Mutational analysis of a minibinder against a PemK/MazF family toxin

The target is a type II toxin-antitoxin system PemK/MazF family toxin from the Terrabacteria group.

Target sequence: MRGDIHRLRAPQGRRGHEQAGERFAVILQSDDLMLSTVLVAPTSRSALPRSFRPTISIGGERTQVLVEQTSAVAPERLGSLVGHVSREELDGIDGALRLALQLD

Starting binder sequence: SERERLRRQEEFLLRMIRQLEYLREHIMAEAAREAERMRAAGYSEEEIREAEEDYGEDLMNVGASIRQLAADVEAVRRRLS

In silico complex, binder last:
Amino acid sequence: MRGDIHRLRAPQGRRGHEQAGERFAVILQSDDLMLSTVLVAPTSRSALPRSFRPTISIGGERTQVLVEQTSAVAPERLGSLVGHVSREELDGIDGALRLALQLD
Amino acid sequence: SERERLRRQEEFLLRMIRQLEYLREHIMAEAAREAERMRAAGYSEEEIREAEEDYGEDLMNVGASIRQLAADVEAVRRRLS
């Protein structure tokens, strides 16, 4: 669902030797899209602040949404659901992508 | 049907590409404004170049995203043809 926050797995999938990561991603697509891929924006706590990188809270920690790294990923790359962005946070993401202009 | 789903996916990907192209223009404009602000504030040319390089990385990232999505559009179009 759009605005859901998932853990993002490594590109090789769920091999038993994959390194644990703290990568998260925000779902950007609407529910009516095909299930073959999911459009996401990854997050980072260490990325430089930018006007086009909205801030969200994950587990009480501020992190940035890297809208410039938006990509389509296989659903298998989505790990556990860890949260949902607030209405205000989703508006910030839409503003960075100018998606709010399409909600009129 | 699968055809209708593919057409909706193509439309969404094309819309996302357009939005990322707009973001790219916005990043370029912001980089120019930041460089001008830094000059007015007396920052050194080296400091300004470093800031410009950081924006250059952002621009490379958005370009890579656009290229990935364009390839996804091509794949969808092949399924449709």

All structures and binding outcomes described here are computed, and none has been tested by experiment.

The first variant changes phenylalanine 12 to tryptophan in the binder's first helix. The predicted verdict is an improved binder. Phe12 lies against target Gln29, Leu33 and Leu39. Trp12 gives up Leu33 but reaches target Asp31 with a hydrogen bond, which a phenyl ring cannot donate and which may explain the gain. Binder Val62 loses a backbone hydrogen bond to target Glu68. This variant becomes the parent.

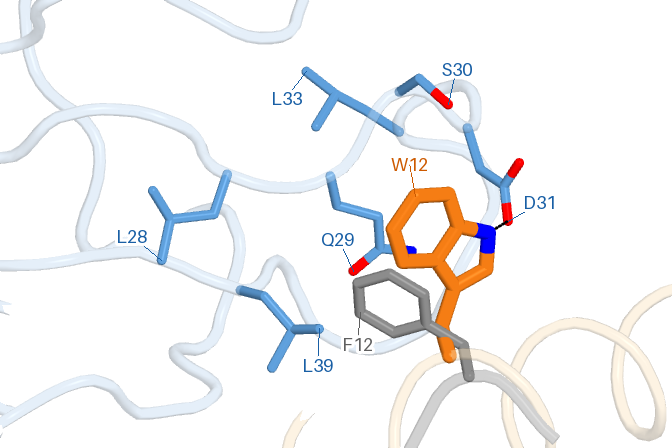
Phenylalanine 12 to tryptophan near target Gln29, Asp31, Leu33 and Leu39, with the old side chain gray, the new one orange and target residues blue. Each close-up shows one of several predicted models, with close polar atoms joined by dashes; the text goes by what most predictions agree on, which may be fewer bonds.

With glutamate 30 to asparagine in the first helix and arginine 79 to tyrosine in the second, predicted binding appears greatly diminished. In the parent, Glu30 hydrogen bonds to target Ser51, while Arg79 only grazes target Ser36. The variant cannot be placed reliably on the target, so neither mutation can be singled out, and both are discarded.

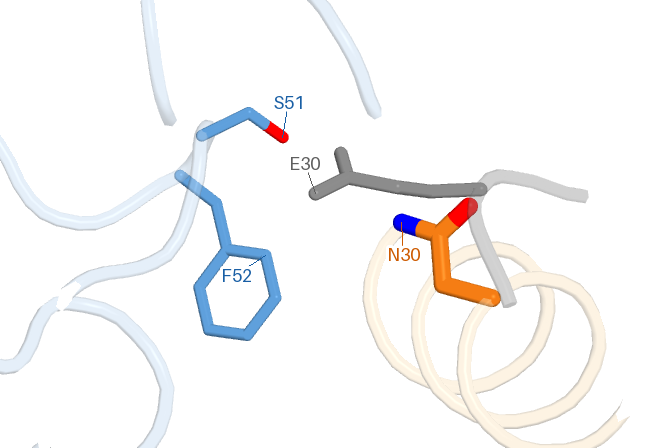
Glutamate 30 to asparagine beside target Ser51 and Phe52.

Versus the parent, a variant combining tryptophan 12 to tyrosine, aspartate 58 to glutamine and valine 62 to arginine is predicted to be much the weaker binder. No dependable complex emerges. The mutations remove the indole that bonds to target Asp31, neutralize a second-helix carboxylate paired with target Arg50 and Arg53, and put a long side chain beside target Glu68. Any of these could contribute, and the parent stands.

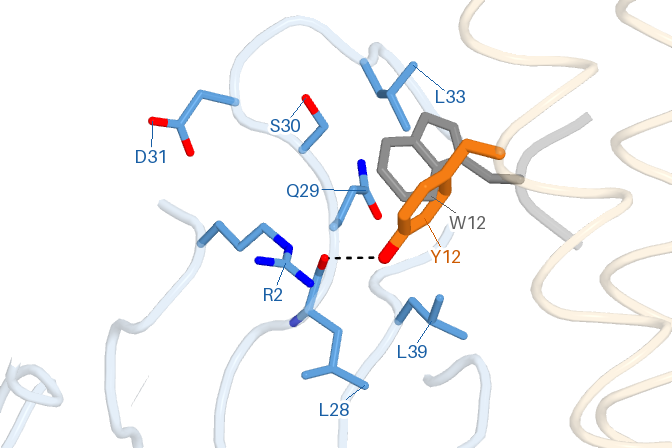
Tryptophan 12 to tyrosine near target Gln29, Asp31, Leu33 and Leu39.

Together, glutamine 9 to lysine and tryptophan 12 to leucine are beneficial for modelled binding. Gln9, in the first helix, touches target Leu35 and hydrogen bonds to Thr37. Lys9 keeps these contacts and adds hydrogen bonds to target Gln29 and the backbone of Leu33 and Thr37, a pocket that seems well suited to an ammonium group. Leu12 forfeits the Asp31 bond and rests against target Leu33 and Leu39. Their separate contributions are unresolved, and both are carried forward.

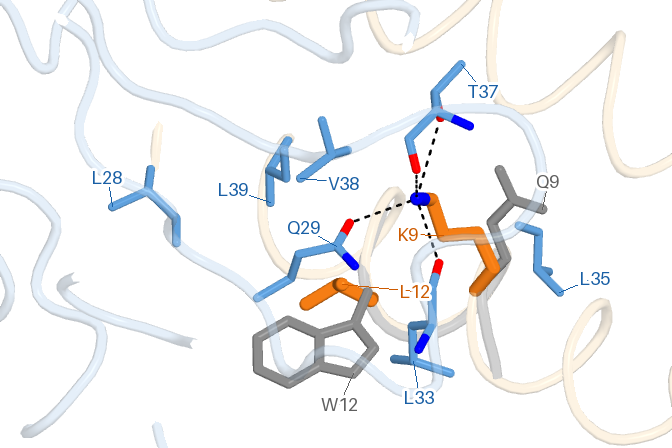
Glutamine 9 to lysine and tryptophan 12 to leucine among target Gln29, Leu33, Leu35, Thr37 and Leu39.

For tyrosine 22 to arginine, in the first helix, the computed verdict is an impaired binder. Tyr22 leans on target Gln102, whereas Arg22 only brushes target Leu99. In this model the ring's contact appears to be lost with little in return. The parent is retained.

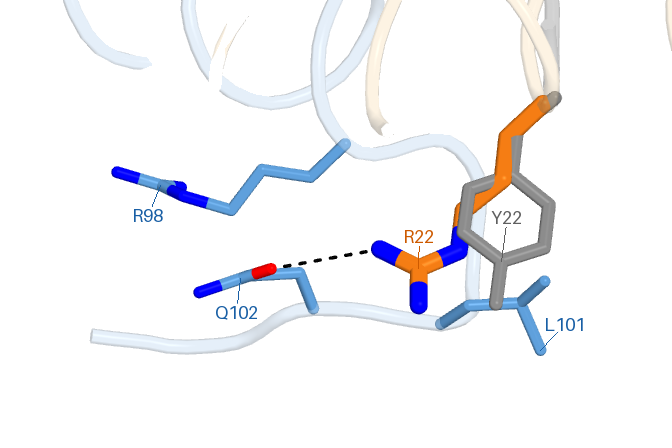
Tyrosine 22 to arginine near target Arg98, Leu101 and Gln102.

When tyrosine 22 to arginine is accompanied by aspartate 54 to serine, predicted binding appears enhanced. In the second helix, Asp54 hardly reaches target Arg50, but Ser54 hydrogen bonds to it. Arg22 now settles against target Ala100 and Leu101. Because the arginine alone was unfavorable, the comparison credits the serine, at least in this background; a well-placed hydroxyl may be worth more than a poorly engaged charge. Both mutations enter the parent.

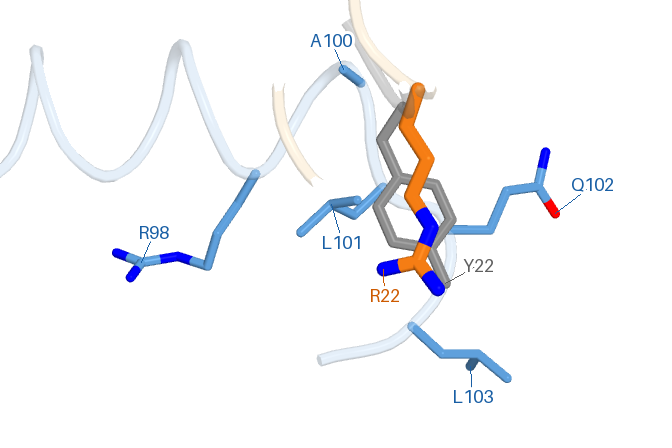
Tyrosine 22 to arginine near target Arg98, Ala100, Leu101 and Gln102.

Relative to the parent, the tyrosine 55 to tryptophan variant is expected to be an about equally good binder. The larger ring keeps this second-helix position's contact with target Arg50 and extends to Phe52, while binder His26 loses its hydrogen bond to target Ser51. Either aromatic seems adequate here, and Tyr55 stays.

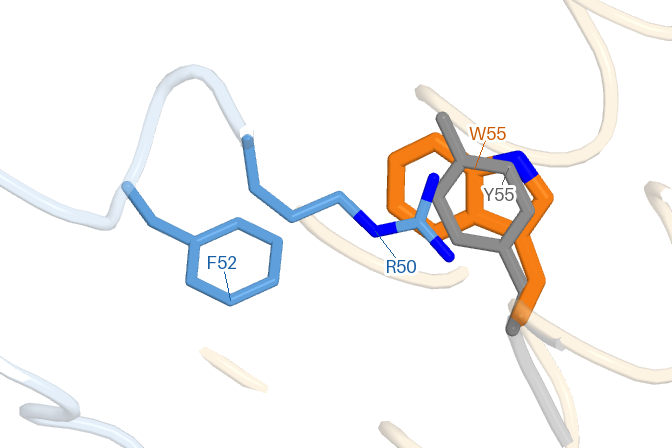
Tyrosine 55 to tryptophan beside target Arg50 and Phe52.

As far as predicted binding goes, lysine 9 to serine is detrimental. Serine is probably too short for the pocket: it merely skims target Asp31 and Thr37, and the lysine's hydrogen bonds disappear. Binder Arg5, Leu6 and Arg8 also lose contacts with target Asp32, Leu35 and Leu33, respectively, suggesting that Lys9 anchors this end of the helix. The lysine is kept.

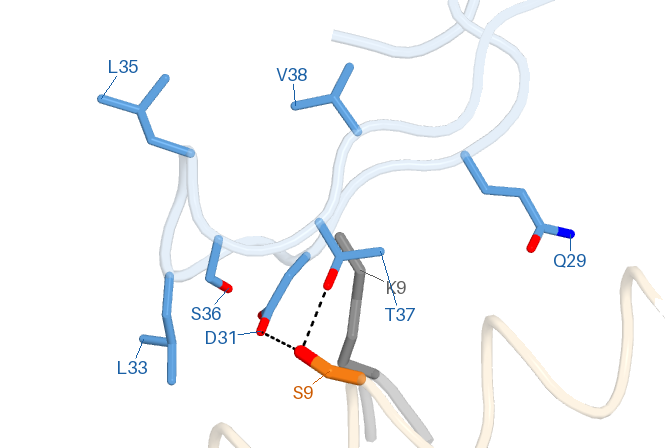
Lysine 9 to serine among target Gln29, Asp31, Leu33, Leu35 and Thr37.

Arginine 5 to glutamate, near the start of the first helix, yields an impaired binder in the prediction. Arg5 lies along target Asp32 and Leu35, whereas Glu5 has only glancing contact with target Leu33, Met34 and Leu35. Binder Lys9 also loses its bond to the backbone of target Leu33. A negative charge plausibly sits poorly beside this acidic loop, and the mutation is dropped.

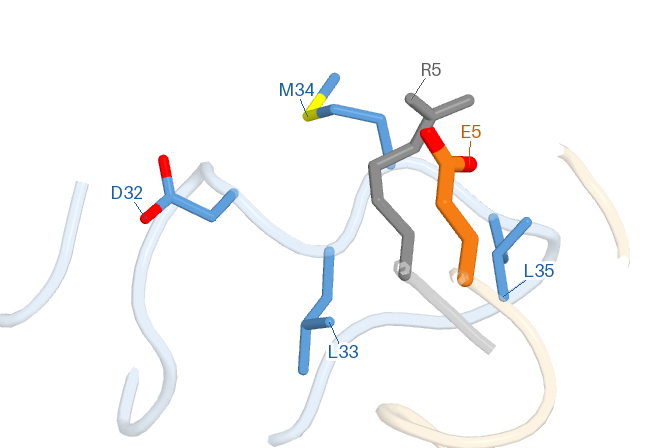
Arginine 5 to glutamate beside target Asp32, Leu33, Met34 and Leu35.

In the presence of arginine 8 to valine, lysine 9 to arginine and glutamate 30 to leucine, all in the first helix, modelled binding appears sharply diminished. The parent's Arg8 forms a salt bridge with target Asp32, Lys9 fills its polar pocket, and Glu30 is by now only marginally in touch with target Ser51. The variant's position on the target is too uncertain to apportion the loss, and the parent is unchanged.

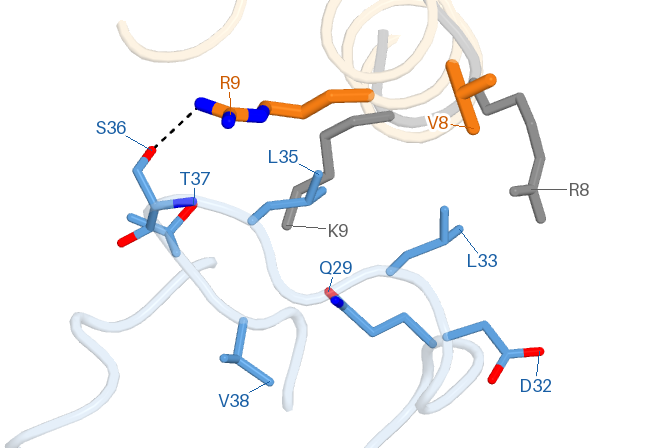
Arginine 8 to valine and lysine 9 to arginine near target Gln29, Asp32, Leu33 and Thr37.

Against the parent, the arginine 8 to tyrosine variant is computed to be a far weaker binder. Tyr8 still meets target Leu33 but cannot form the salt bridge to Asp32. Binder Arg5 and Leu6 lose contacts with the same loop, and Lys9 loses its bond to target Gln29. The positive charge may therefore help seat the neighboring residues. Arg8 remains.

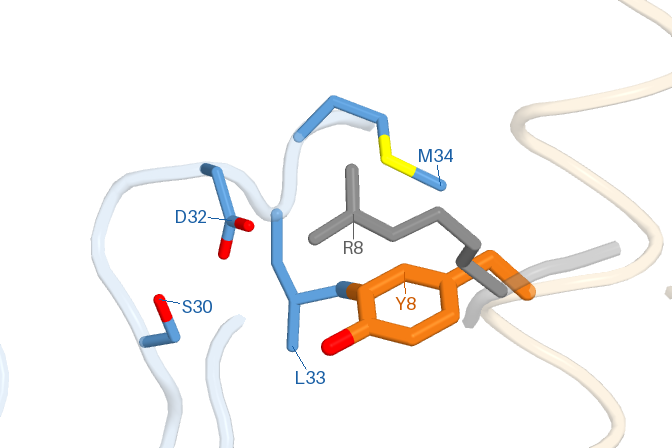
Arginine 8 to tyrosine beside target Asp32 and Leu33.

Histidine 26 to valine, in the first helix, is predicted to be beneficial. His26 hydrogen bonds to target Ser51, while Val26 has no persistent contact with the target. Elsewhere, binder Gln68 gains contact with target Ser71, and binder Arg22 approaches the like charge of target Arg98. These contacts do not readily explain the improvement. The variant becomes the parent.

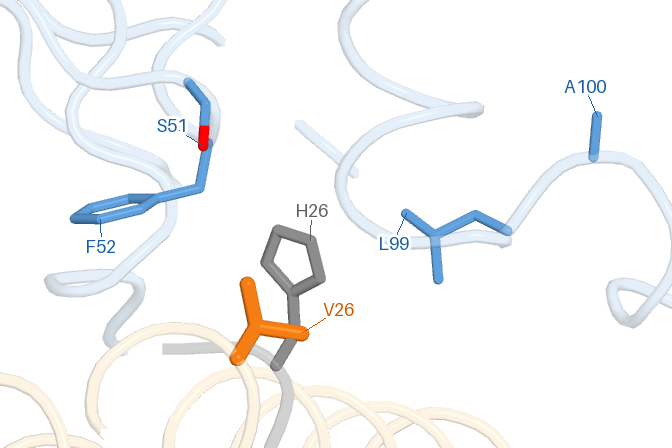
Histidine 26 to valine near target Ser51, Phe52, Leu99 and Ala100.

For the combination of glutamine 19 to alanine, arginine 37 to lysine and valine 62 to alanine, the modelled verdict is an improved binder. In the first helix, Ala19 keeps the glutamine's contact with target Leu97 but not Arg98, and neither residue at position 37 engages the target steadily. In the second, Val62 scarcely meets target Glu68, whereas Ala62 makes a backbone-to-backbone hydrogen bond with it. Smaller side chains may allow a closer approach, although no mutation is isolated. All three are adopted.

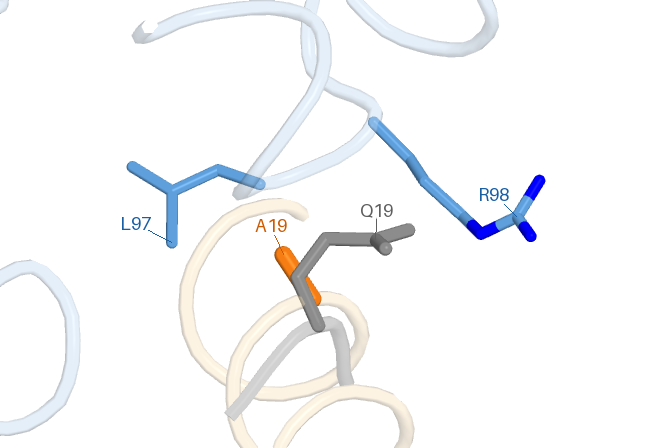
Glutamine 19 to alanine beside target Leu97 and Arg98.

With aspartate 58 to asparagine and methionine 60 to glutamate, both in the second helix, predicted binding appears severely diminished. Asp58 forms salt bridges with target Arg50 and Arg53 and touches Phe52, while Met60 makes no lasting target contact. No trustworthy binding mode is found. Loss of the salt bridges is a likely cause, but the pair cannot establish it. Neither mutation is kept.

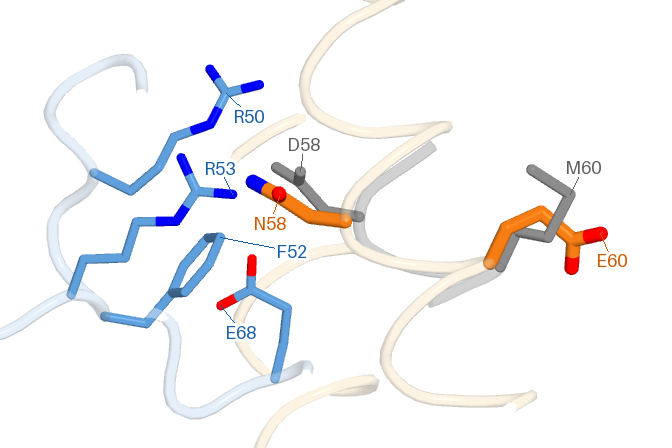
Aspartate 58 to asparagine and methionine 60 to glutamate, laid onto the parent's pose, with target Arg50, Phe52, Arg53 and Glu68.

Compared with the parent, a variant carrying arginine 18 to alanine and aspartate 58 to asparagine is expected to bind far more weakly. Arg18, in the first helix, has no stable contact with the target, and this variant also lacks a credible placement. Suspicion falls on the shared mutation at position 58. The parent is retained.

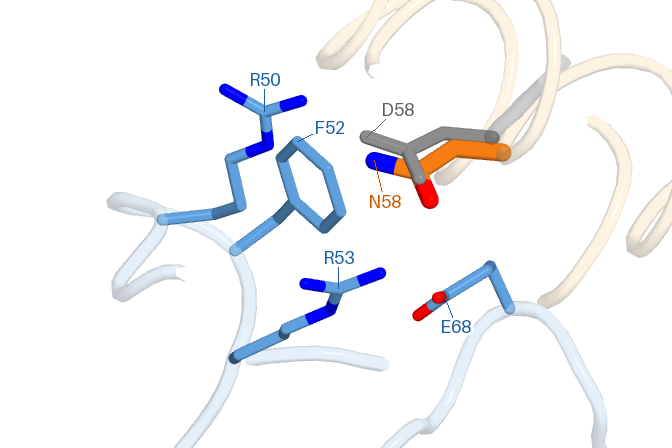
Aspartate 58 to asparagine, laid onto the parent's pose, near target Arg50, Phe52, Arg53 and Glu68.

For computed binding, leucine 12 to lysine is strongly detrimental. Lys12 abandons the leucine's hydrophobic contact with target Leu39, instead touching Gln29 and forming a salt bridge with Asp32. Binder Lys9 meanwhile loses its hydrogen bonds to target Gln29 and the backbone of Leu33 and Thr37. The new ion pair seems poor compensation for a disrupted anchor and the lost nonpolar contact, so Leu12 stays.

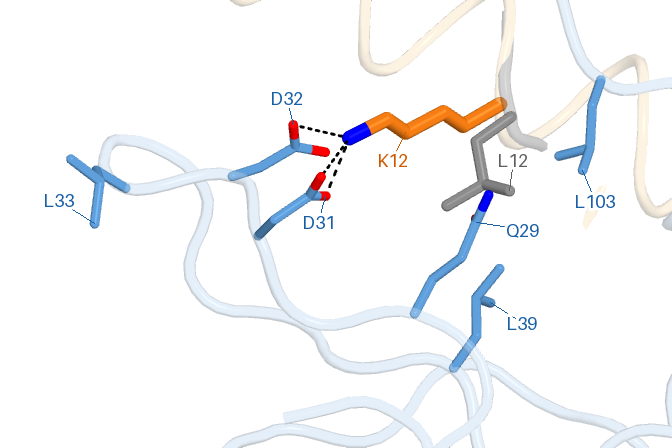
Leucine 12 to lysine among target Gln29, Asp32, Leu33 and Leu39.

For aspartate 58 to asparagine alone, the predicted verdict is a severely impaired binder. The complex again cannot be modelled with confidence, so this mutation suffices to account for the two paired results. Asparagine is nearly the same size as aspartate, which points to the charge as the essential feature: attraction to target Arg50 and Arg53 apparently outweighs repulsion from nearby Glu68. Asp58 is kept.

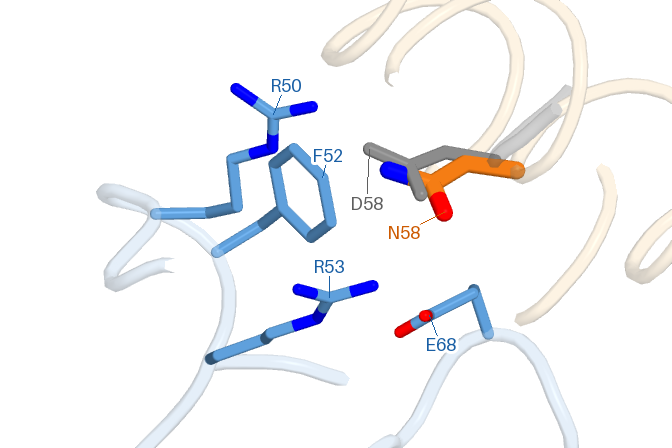
Aspartate 58 to asparagine, laid onto the parent's pose, with target Arg50, Phe52, Arg53 and Glu68.

The best design overall is the standing parent, which differs from the start by Lys9, Leu12, Ala19, Arg22, Val26, Lys37, Ser54 and Ala62. It is predicted to bind far better than the starting design, and its interface is modelled with confidence.

Final binder sequence: SERERLRRKEELLLRMIRALERLREVIMAEAAREAEKMRAAGYSEEEIREAEESYGEDLMNAGASIRQLAADVEAVRRRLS

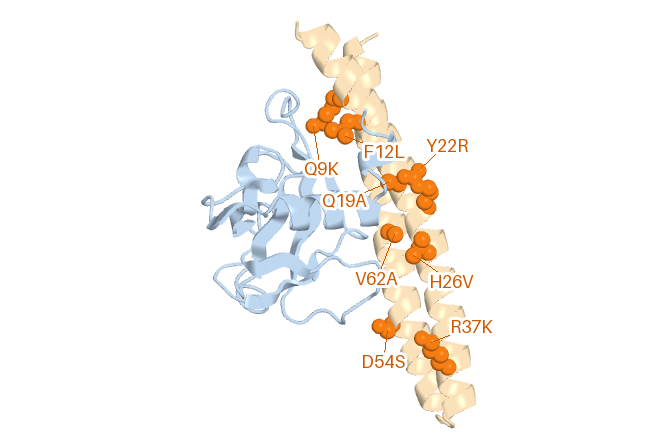
The final complex, with the target pale blue, the binder pale orange and side chains that differ from the start as orange spheres.

The predictions favor a binder with two oppositely charged anchors. At the start of the first helix, Lys9 supplies a long hydrogen-bond donor for target Gln29, Thr37 and the nearby backbone, supported by Arg5 and Arg8 beside target Asp32 and Leu33. On the second helix, Asp58 supplies a negative charge for target Arg50 and Arg53, with Ser54 bonding to Arg50 and either tyrosine or tryptophan at position 55 lying against it.

Between the anchors, the favored surface is largely hydrophobic. Position 12 suits a leucine or an aromatic residue against target Leu39. Binder Met16 covers target Leu39 and Leu97, Leu23 and Ile27 meet target Phe52, and Ser65 bonds to the backbone of target Glu68 and Thr70, although these positions were not varied. Alanine fits at 19 and 62, on the evidence of one combined variant, and valine is preferred to histidine at 26 for reasons that remain unclear.

The predictions disfavor neutralizing Asp58, shortening Lys9 to serine, replacing Arg8 with tyrosine, reversing the charge at position 5 and placing lysine at 12. They also caution against arginine at 22 without Ser54, and against judging a mutation by a single new contact when it unsettles those around it.